# A nanobody against a FAS1-like dehydratase domain-containing protein

The starting design is a 115-residue nanobody that uses all three CDR loops to meet a FAS1-like dehydratase domain-containing protein from Gammaproteobacteria. All structures and binding effects here are computed rather than measured, and may be mistaken.

Target sequence: MAGHSDMSSERYVGYQHPGFEVRVTRESLHAFSLAIGVGSVEQDTPAPPTYMKVIEGENGSSRAIIEALEIQLHRVLHAEQAFEYHLPILADSVLHVERRVSDYYTRKNSTLEFLVIESCIRNEHKQLVGRSTQTLILRTI

Starting nanobody: QLQLVESGGGLVQAGGSMRLSCAASRNINLYRVGWHRQAPGKQRELVAKIASYITNYADSVKGRFTISRDNTKNTVYLQMNSLKVEDTAVYYCAANKFARGELYWGQGTQVTVSS

Here is the predicted structure of the unmutated complex.
Amino acid sequence: MAGHSDMSSERYVGYQHPGFEVRVTRESLHAFSLAIGVGSVEQDTPAPPTYMKVIEGENGSSRAIIEALEIQLHRVLHAEQAFEYHLPILADSVLHVERRVSDYYTRKNSTLEFLVIESCIRNEHKQLVGRSTQTLILRTI
Amino acid sequence: QLQLVESGGGLVQAGGSMRLSCAASRNINLYRVGWHRQAPGKQRELVAKIASYITNYADSVKGRFTISRDNTKNTVYLQMNSLKVEDTAVYYCAANKFARGELYWGQGTQVTVSS
């Protein structure tokens, strides 16, 4: 009922991408650690904190969200990323990912649009492992 | 095209409960789904809507009605408790597509609340 001033927000806010599973493999963790320069190959080490970005993007979800919302990809810039860490991410675990559009707003007299996507990552016991908050800029071109 | 089929309507005594269902012909996650109702001689009004975790209710039904959805069954529900004679109406399911706002309607189901 509320939100008439937010008509453009209703185009996006509330969209939830279908949930999906991610298996964390030792190979994936090793490759990620090397790529970000952490160098460590120690077994049983929890994933680096930023590995949540890999997890949330699995199953083509990042592109699929943009396509479902009919946003042209060339408009999209990544502005901010924030992570909440609750439980360690360990090799050989299976994680459940849910992603949703939680906010939308404009700046500069409506010429810049911001889209906020939240990801919730849970383990097989439904415990929250972490949250990611991603802010995208949708440029007017 | 998205097709919506309502069910669960009928006659119920005031104070009673009833659950309406809205079955969708395809994946409903691309839509914001809601229930509207139209009493005789009145304009159709929004009752409740749901998008993911976000729900909204008309003031006249807050605390008595609950909207929910089951994505595995492509179905949206309206649980109606503490029904009043004033709730008598044809109830319509509506789905509004994200981004473009395309709107689809079901054919409606009658709910009659007797005193």
């Amino acid at each position: 009922m509320a939100g008439h001033s937010d008509m453009s927000s209703e185009r996006y806010v509330g969209y939830q991408h279908p949930g999906f599973e991610v298996r964390v493999t030792r190979e994936s963790l090793h490759a990620f650690s090397l790529a970000i320069g952490v160098g460590s190959v120690e077994q049983d080490t929890p994933a680096p904190p930023t590995y949540m970005k890999v997890i949330e993007g699995e199953n083509g979800s990042s592109r699929a969200i943009i396509e479902a919302l009919e946003i042209q990809l060339h408009r999209v810039l990544h502005a901010e990323q924030a992570f909440e860490y609750h439980l360690p991410i360990l090799a050989d675990s299976v994680l459940h990912v849910e992603r949703r559009v939680s906010d939308y707003y404009t700046r500069k007299n409506s010429t810049l649009e911001f889209l906020v996507i939240e990801s919730c990552i849970r383990n097989e016991h439904k415990q929250l492992v972490g949250r990611s908050t991603q802010t995208l800029i949708l440029r007017t071109i | 095209q998205l097709q919506l089929v309502e069910s669960g309507g009928g006659l119920v005594q005031a104070g009673g409960s009833m659950r309406l269902s809205c079955a969708a012909s395809r994946n409903i996650n691309l839509y914001r789904v809601g229930w509207h109702r139209q009493a005789p001689g009145k304009q159709r009004e929004l009752v409740a809507k749901i998008a993911s975790y976000i729900t909204n209710y008309a003031d006249s039904v807050k605390g008595r009605f609950t909207i929910s959805r089951d994505n595995t069954k492509n179905t949206v529900y309206l649980q109606m408790n503490s029904l009043k004679v004033e709730d008598t109406a044809v109830y319509y399911c509506a789905a509004n597509k994200f981004a473009r706002g395309e709107l689809y309607w079901g054919q409606g189901t009658q709910v009659t609340v007797s005193s």

Numbering runs sequentially along each chain, not by an antibody scheme. In CDR1, Asn29 rests on target Pro18, Leu30 rests on target Tyr15, and Arg32 hydrogen-bonds to the backbone of target Glu10. In CDR2, Lys49 forms a salt bridge with that glutamate, while Ala51, Ser52 and Tyr53 meet target Gly14, Gln16 and Arg100, respectively.

In CDR3, Phe98 lies across target Tyr12, Gly14 and Tyr15, and Ala99 makes a backbone hydrogen bond with target Arg11. The binder's Lys97 and Arg100 both form salt bridges with target Glu70.

## Leu30Ala + Arg100Lys

The predicted effect of Leu30Ala + Arg100Lys is negative against the starting design, the first incumbent. Alanine shortens the side chain that meets target Tyr15, and lysine keeps the charge facing target Glu70 but lacks arginine's broad guanidinium group. The variant has no reliable pose, and neither replacement can be blamed alone.

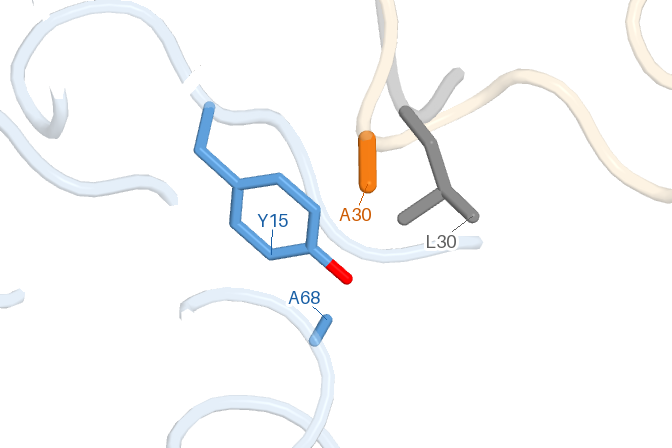
Leu30Ala beside target Tyr15 and Ala68, with the old side chain gray, the new one orange and target residues blue. Each close-up shows one of several predicted models, with close polar atoms joined by dashes; the text counts only contacts that most of the models share.

## Asn29Val

Asn29Val has a negative predicted effect. A branched hydrocarbon replaces the polar amide lying against target Pro18. The site may prefer a polar group, but the variant's placement is too uncertain to tell.

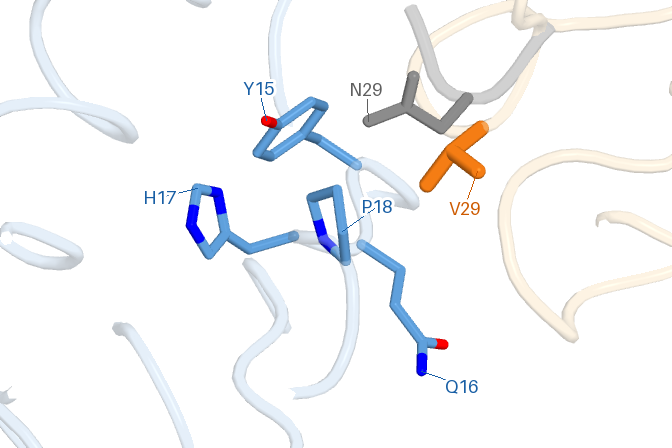
Asn29Val, laid onto the incumbent's pose, near target Gln16 and Pro18.

## Ala51Phe

For Ala51Phe, the predicted effect is negative. The alanine methyl sits against target Gly14, where a phenyl ring plausibly crowds the backbone. No dependable pose emerges to confirm this.

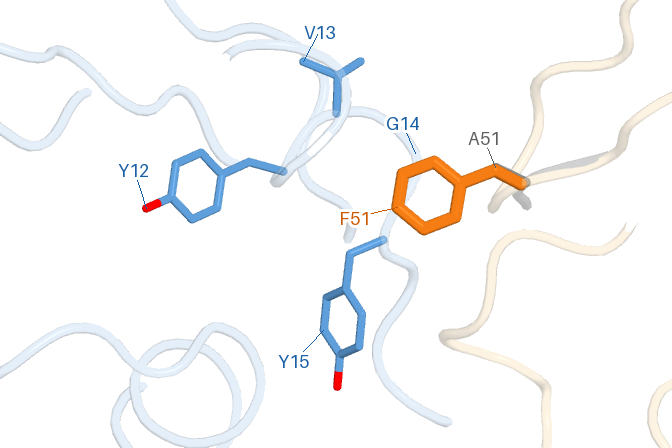
Ala51Phe, superimposed on the incumbent's pose, beside target Val13 and Gly14.

## Tyr53Glu

Tyr53Glu comes out negative in prediction. Although glutamate could in principle pair with target Arg100, the variant finds no well-defined position. The added charge probably cannot replace a ring lying against that arginine.

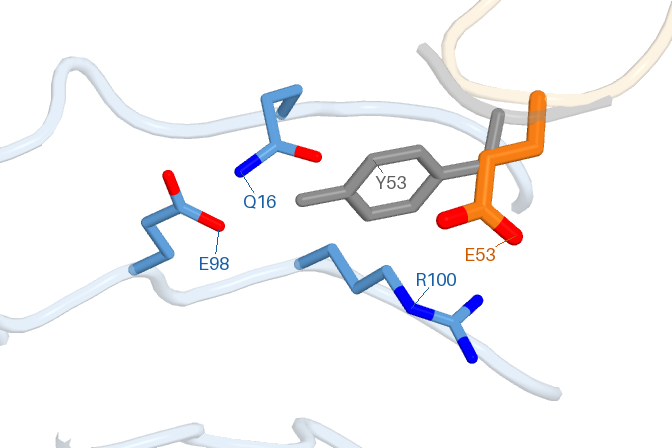
Tyr53Glu with target Gln16, Glu98 and Arg100.

## Arg32Tyr

The predicted effect of Arg32Tyr is negative. Arginine lies along target Glu10 and hydrogen-bonds to its backbone. A rigid, neutral ring may suit this acidic spot less well, though its contacts cannot be assigned.

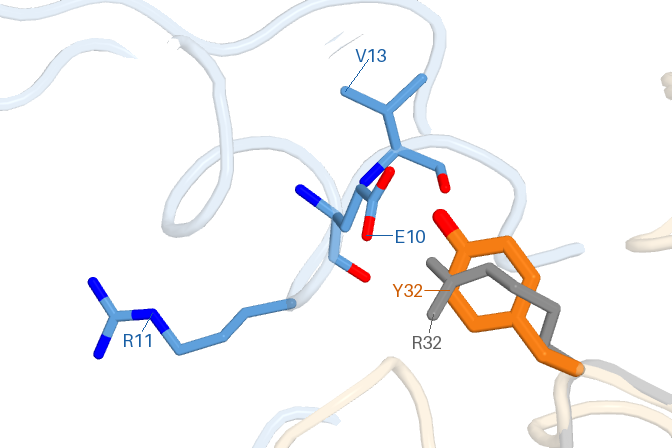
Arg32Tyr, laid onto the incumbent's pose, near target Glu10 and Arg11.

## Ala99Trp

With Ala99Trp, the predicted effect is negative. Alanine fits against target Leu69 and Glu70 while its backbone bonds to target Arg11. The variant cannot be placed reliably, but an indole is probably too bulky here.

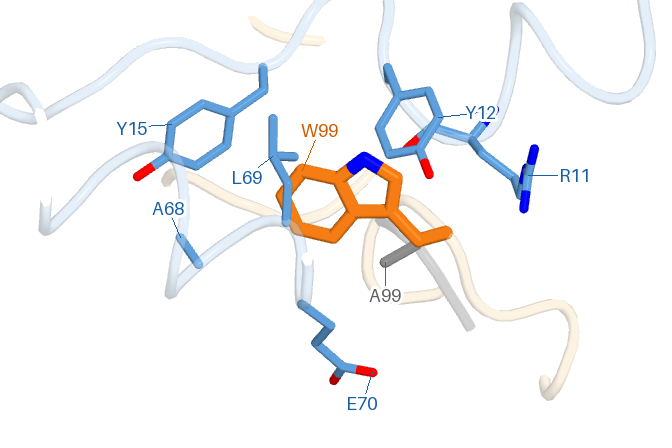
Ala99Trp, superimposed on the incumbent's pose, among target Arg11, Leu69 and Glu70.

## Ile54Val

Ile54Val gives a negative predicted effect. Isoleucine only grazes target Val13 and Gly14, and the valine variant has no trustworthy pose, so the contacts do not explain the result.

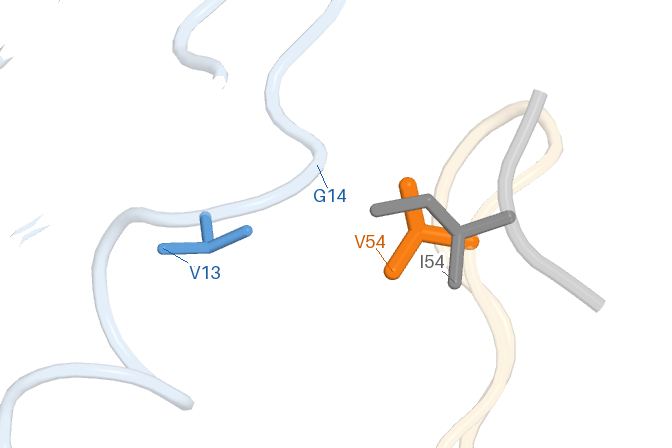
Ile54Val beside target Val13 and Gly14.

## Ala99Gly

The predicted effect of Ala99Gly is strongly positive, and this variant becomes the incumbent. Glycine gives up alanine's packing against target Leu69 and Glu70, but keeps the backbone bond to target Arg11 and adds further hydrogen bonding to that residue.

Elsewhere, binder Ser52 gains a backbone bond with target Gly14, and binder Lys97 bonds to the backbone of target Ala68 and settles against target Glu70. Binder Leu30 leaves target Tyr15. Together with the tryptophan result, this suggests a tight spot where even a methyl hinders seating.

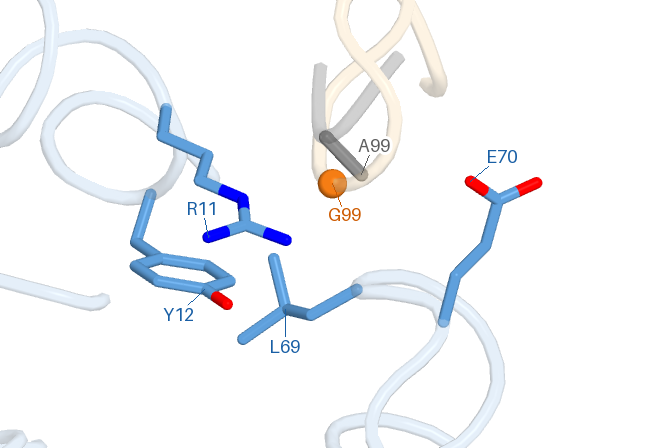
Ala99Gly among target Arg11, Tyr12, Leu69 and Glu70.

## Asn29Ile

Against the new incumbent, Asn29Ile has a negative predicted effect. Asparagine now hydrogen-bonds to the backbone of target Gln16, and isoleucine trades that bond for contact with target Pro18. Since valine also loses, the amide seems better suited than a branched hydrophobic side chain.

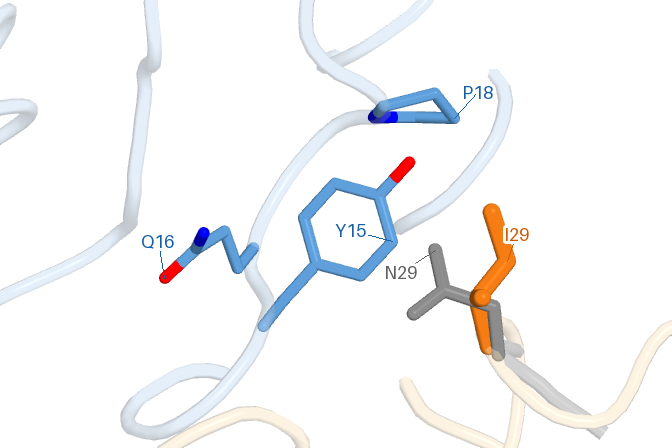
Asn29Ile near target Tyr15, Gln16 and Pro18.

## Ser52Gly

Ser52Gly has a positive predicted effect and is carried forward. Serine hydrogen-bonds to the backbone of target Gly14 and Gln16, whereas glycine only brushes them. However, binder Tyr53 takes over the backbone bond with target Gly14, and binder Ile54 closes onto target Val13, while binder Ala51 loses its contact with target Gly14. Glycine's flexibility may let the loop seat its larger side chains better.

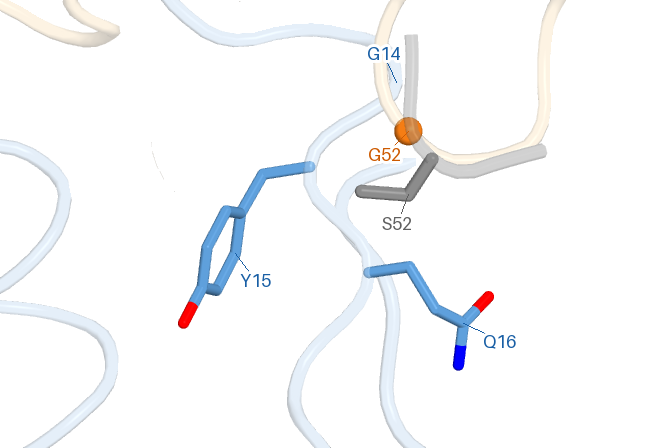
Ser52Gly beside target Gly14, Tyr15 and Gln16.

## Gly101Asp

The predicted effect of Gly101Asp is roughly neutral, so the incumbent stays. Neither glycine nor aspartate holds a lasting contact with the target. Binder Arg32 loses its packing against target Glu10, and binder Lys97 and Arg100 lose hydrogen bonds to target Ala68 and Glu70, respectively, at no evident net cost.

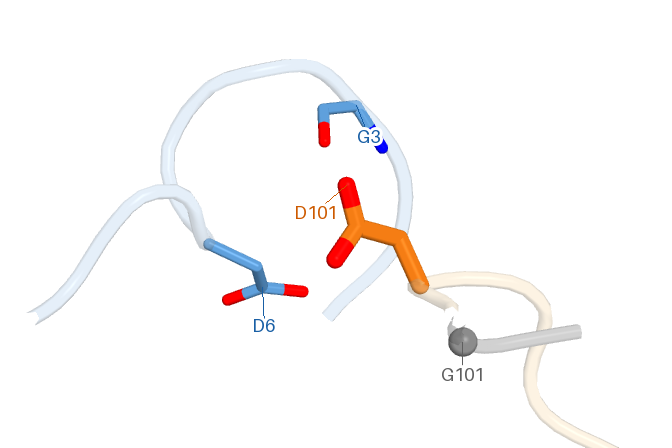
Gly101Asp with target Gly3 and Asp6.

## Tyr53Gly

For Tyr53Gly, the predicted effect is strongly negative. Tyrosine lies against target Gly14 and Arg100 and hydrogen-bonds to the backbone of target Val101, while glycine keeps no stable contact. The backbone bond with target Gly14 shifts to binder Gly52, and binder Ile54 comes away from target Val13 and Gly14. The ring appears to anchor the surrounding loop.

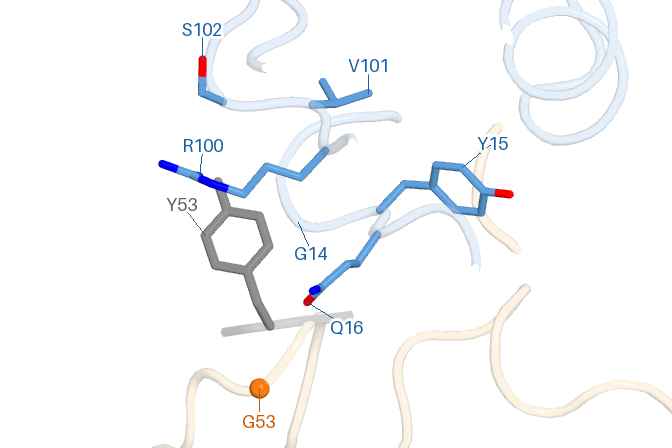
Tyr53Gly near target Gly14, Arg100 and Val101.

## Tyr53Ser

Tyr53Ser yields a negative predicted effect. Serine merely skims target Gln16. The bond with target Gly14 again moves to binder Gly52, binder Ile54 loses its packing, and binder Asn29 loses its bond to target Gln16. A hydroxyl without the ring's reach and surface seems insufficient.

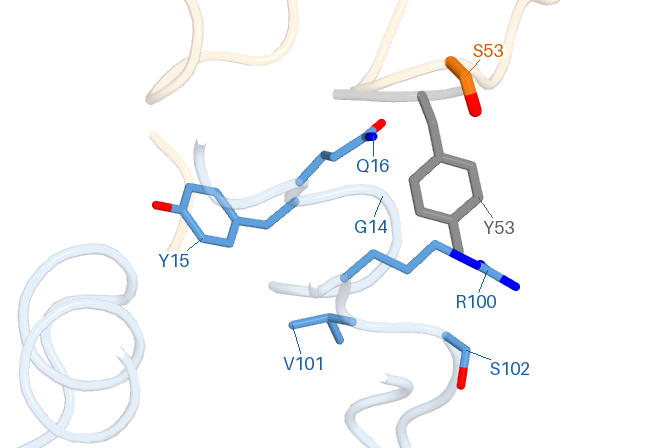
Tyr53Ser near target Gln16, Arg100 and Val101.

## Asn96Arg + Gly101Asp

Together, Asn96Arg + Gly101Asp have a positive predicted effect, and both enter the incumbent. Binder Asp101 forms a salt bridge with target Arg11 where glycine has no lasting contact, while binder Arg100 loses its backbone hydrogen bond to target Glu70.

Binder position 96 makes no persistent target contact before or after. Because Gly101Asp alone is neutral, Arg96 may help orient the aspartate, but Asn96Arg is not tested alone.

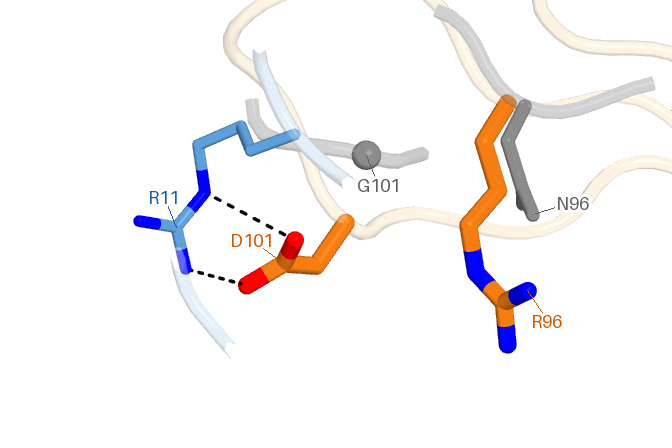
Asn96Arg + Gly101Asp with target Arg11.

## Arg32Gln + Phe98Tyr

The predicted effect of Arg32Gln + Phe98Tyr is negative. Glutamine keeps the bond to the backbone of target Glu10 but loses arginine's charge and its packing against target Glu10 and Arg11. Tyrosine retains phenylalanine's contacts and adds a bond to the backbone of target Tyr15.

Binder Gly99 gains a hydrogen bond to target Arg11, but binder Lys97 loses its bond to target Ala68 and binder Arg100 its packing against target Glu70. The lost contacts may outweigh the new bonds, though the two replacements cannot be judged separately.

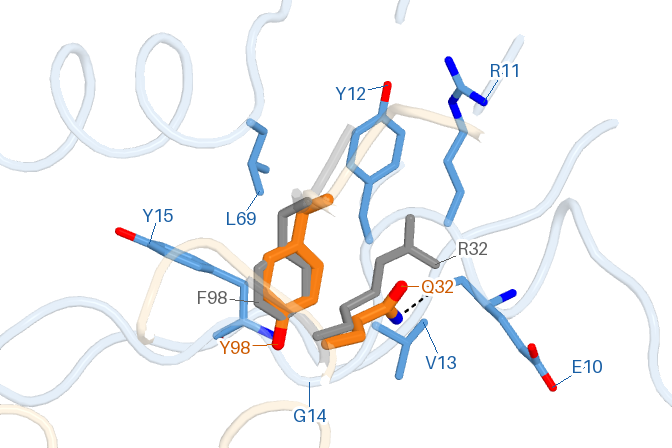
Arg32Gln + Phe98Tyr among target Glu10, Arg11, Tyr12 and Tyr15.

## Ser52Gly + Asn96Arg + Ala99Gly + Gly101Asp

The best design overall carries these four replacements. Their combined predicted effect is strongly positive relative to the start, and the interface is modelled with confidence.

Final nanobody: QLQLVESGGGLVQAGGSMRLSCAASRNINLYRVGWHRQAPGKQRELVAKIAGYITNYADSVKGRFTISRDNTKNTVYLQMNSLKVEDTAVYYCAARKFGRDELYWGQGTQVTVSS

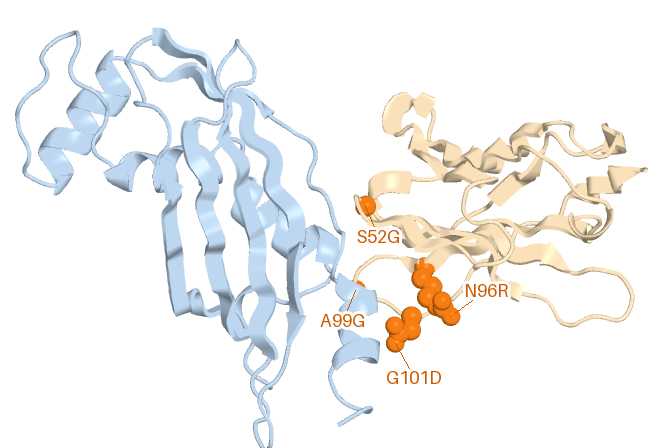
The whole final complex, with the target pale blue, the binder pale orange and side chains that differ from the start as orange spheres.

## What this target wants from a binder

The predictions favor a binder that follows the target backbone from Glu10 to Gln16, with two aromatic side chains providing broad contact. Binder Tyr53 reaches target Arg100 and Val101, and every replacement tried there loses. Binder Phe98 covers target Tyr12, Gly14, Tyr15 and Leu69, although no variant isolates its contribution. Around them, the models favor hydrophobic Ile54, polar Asn29, and glycine at binder positions 52 and 99.

Complementary charges complete the modelled interface: binder Arg32 and Lys49 at target Glu10, binder Lys97 and Arg100 at target Glu70, and binder Asp101, accompanied by Arg96, at target Arg11. On the binder, the predictions argue against bulky rings at 51 and 99, branched hydrophobic side chains at 29, tyrosine at 32, shortening Ile54 and, above all, removing the Tyr53 side chain.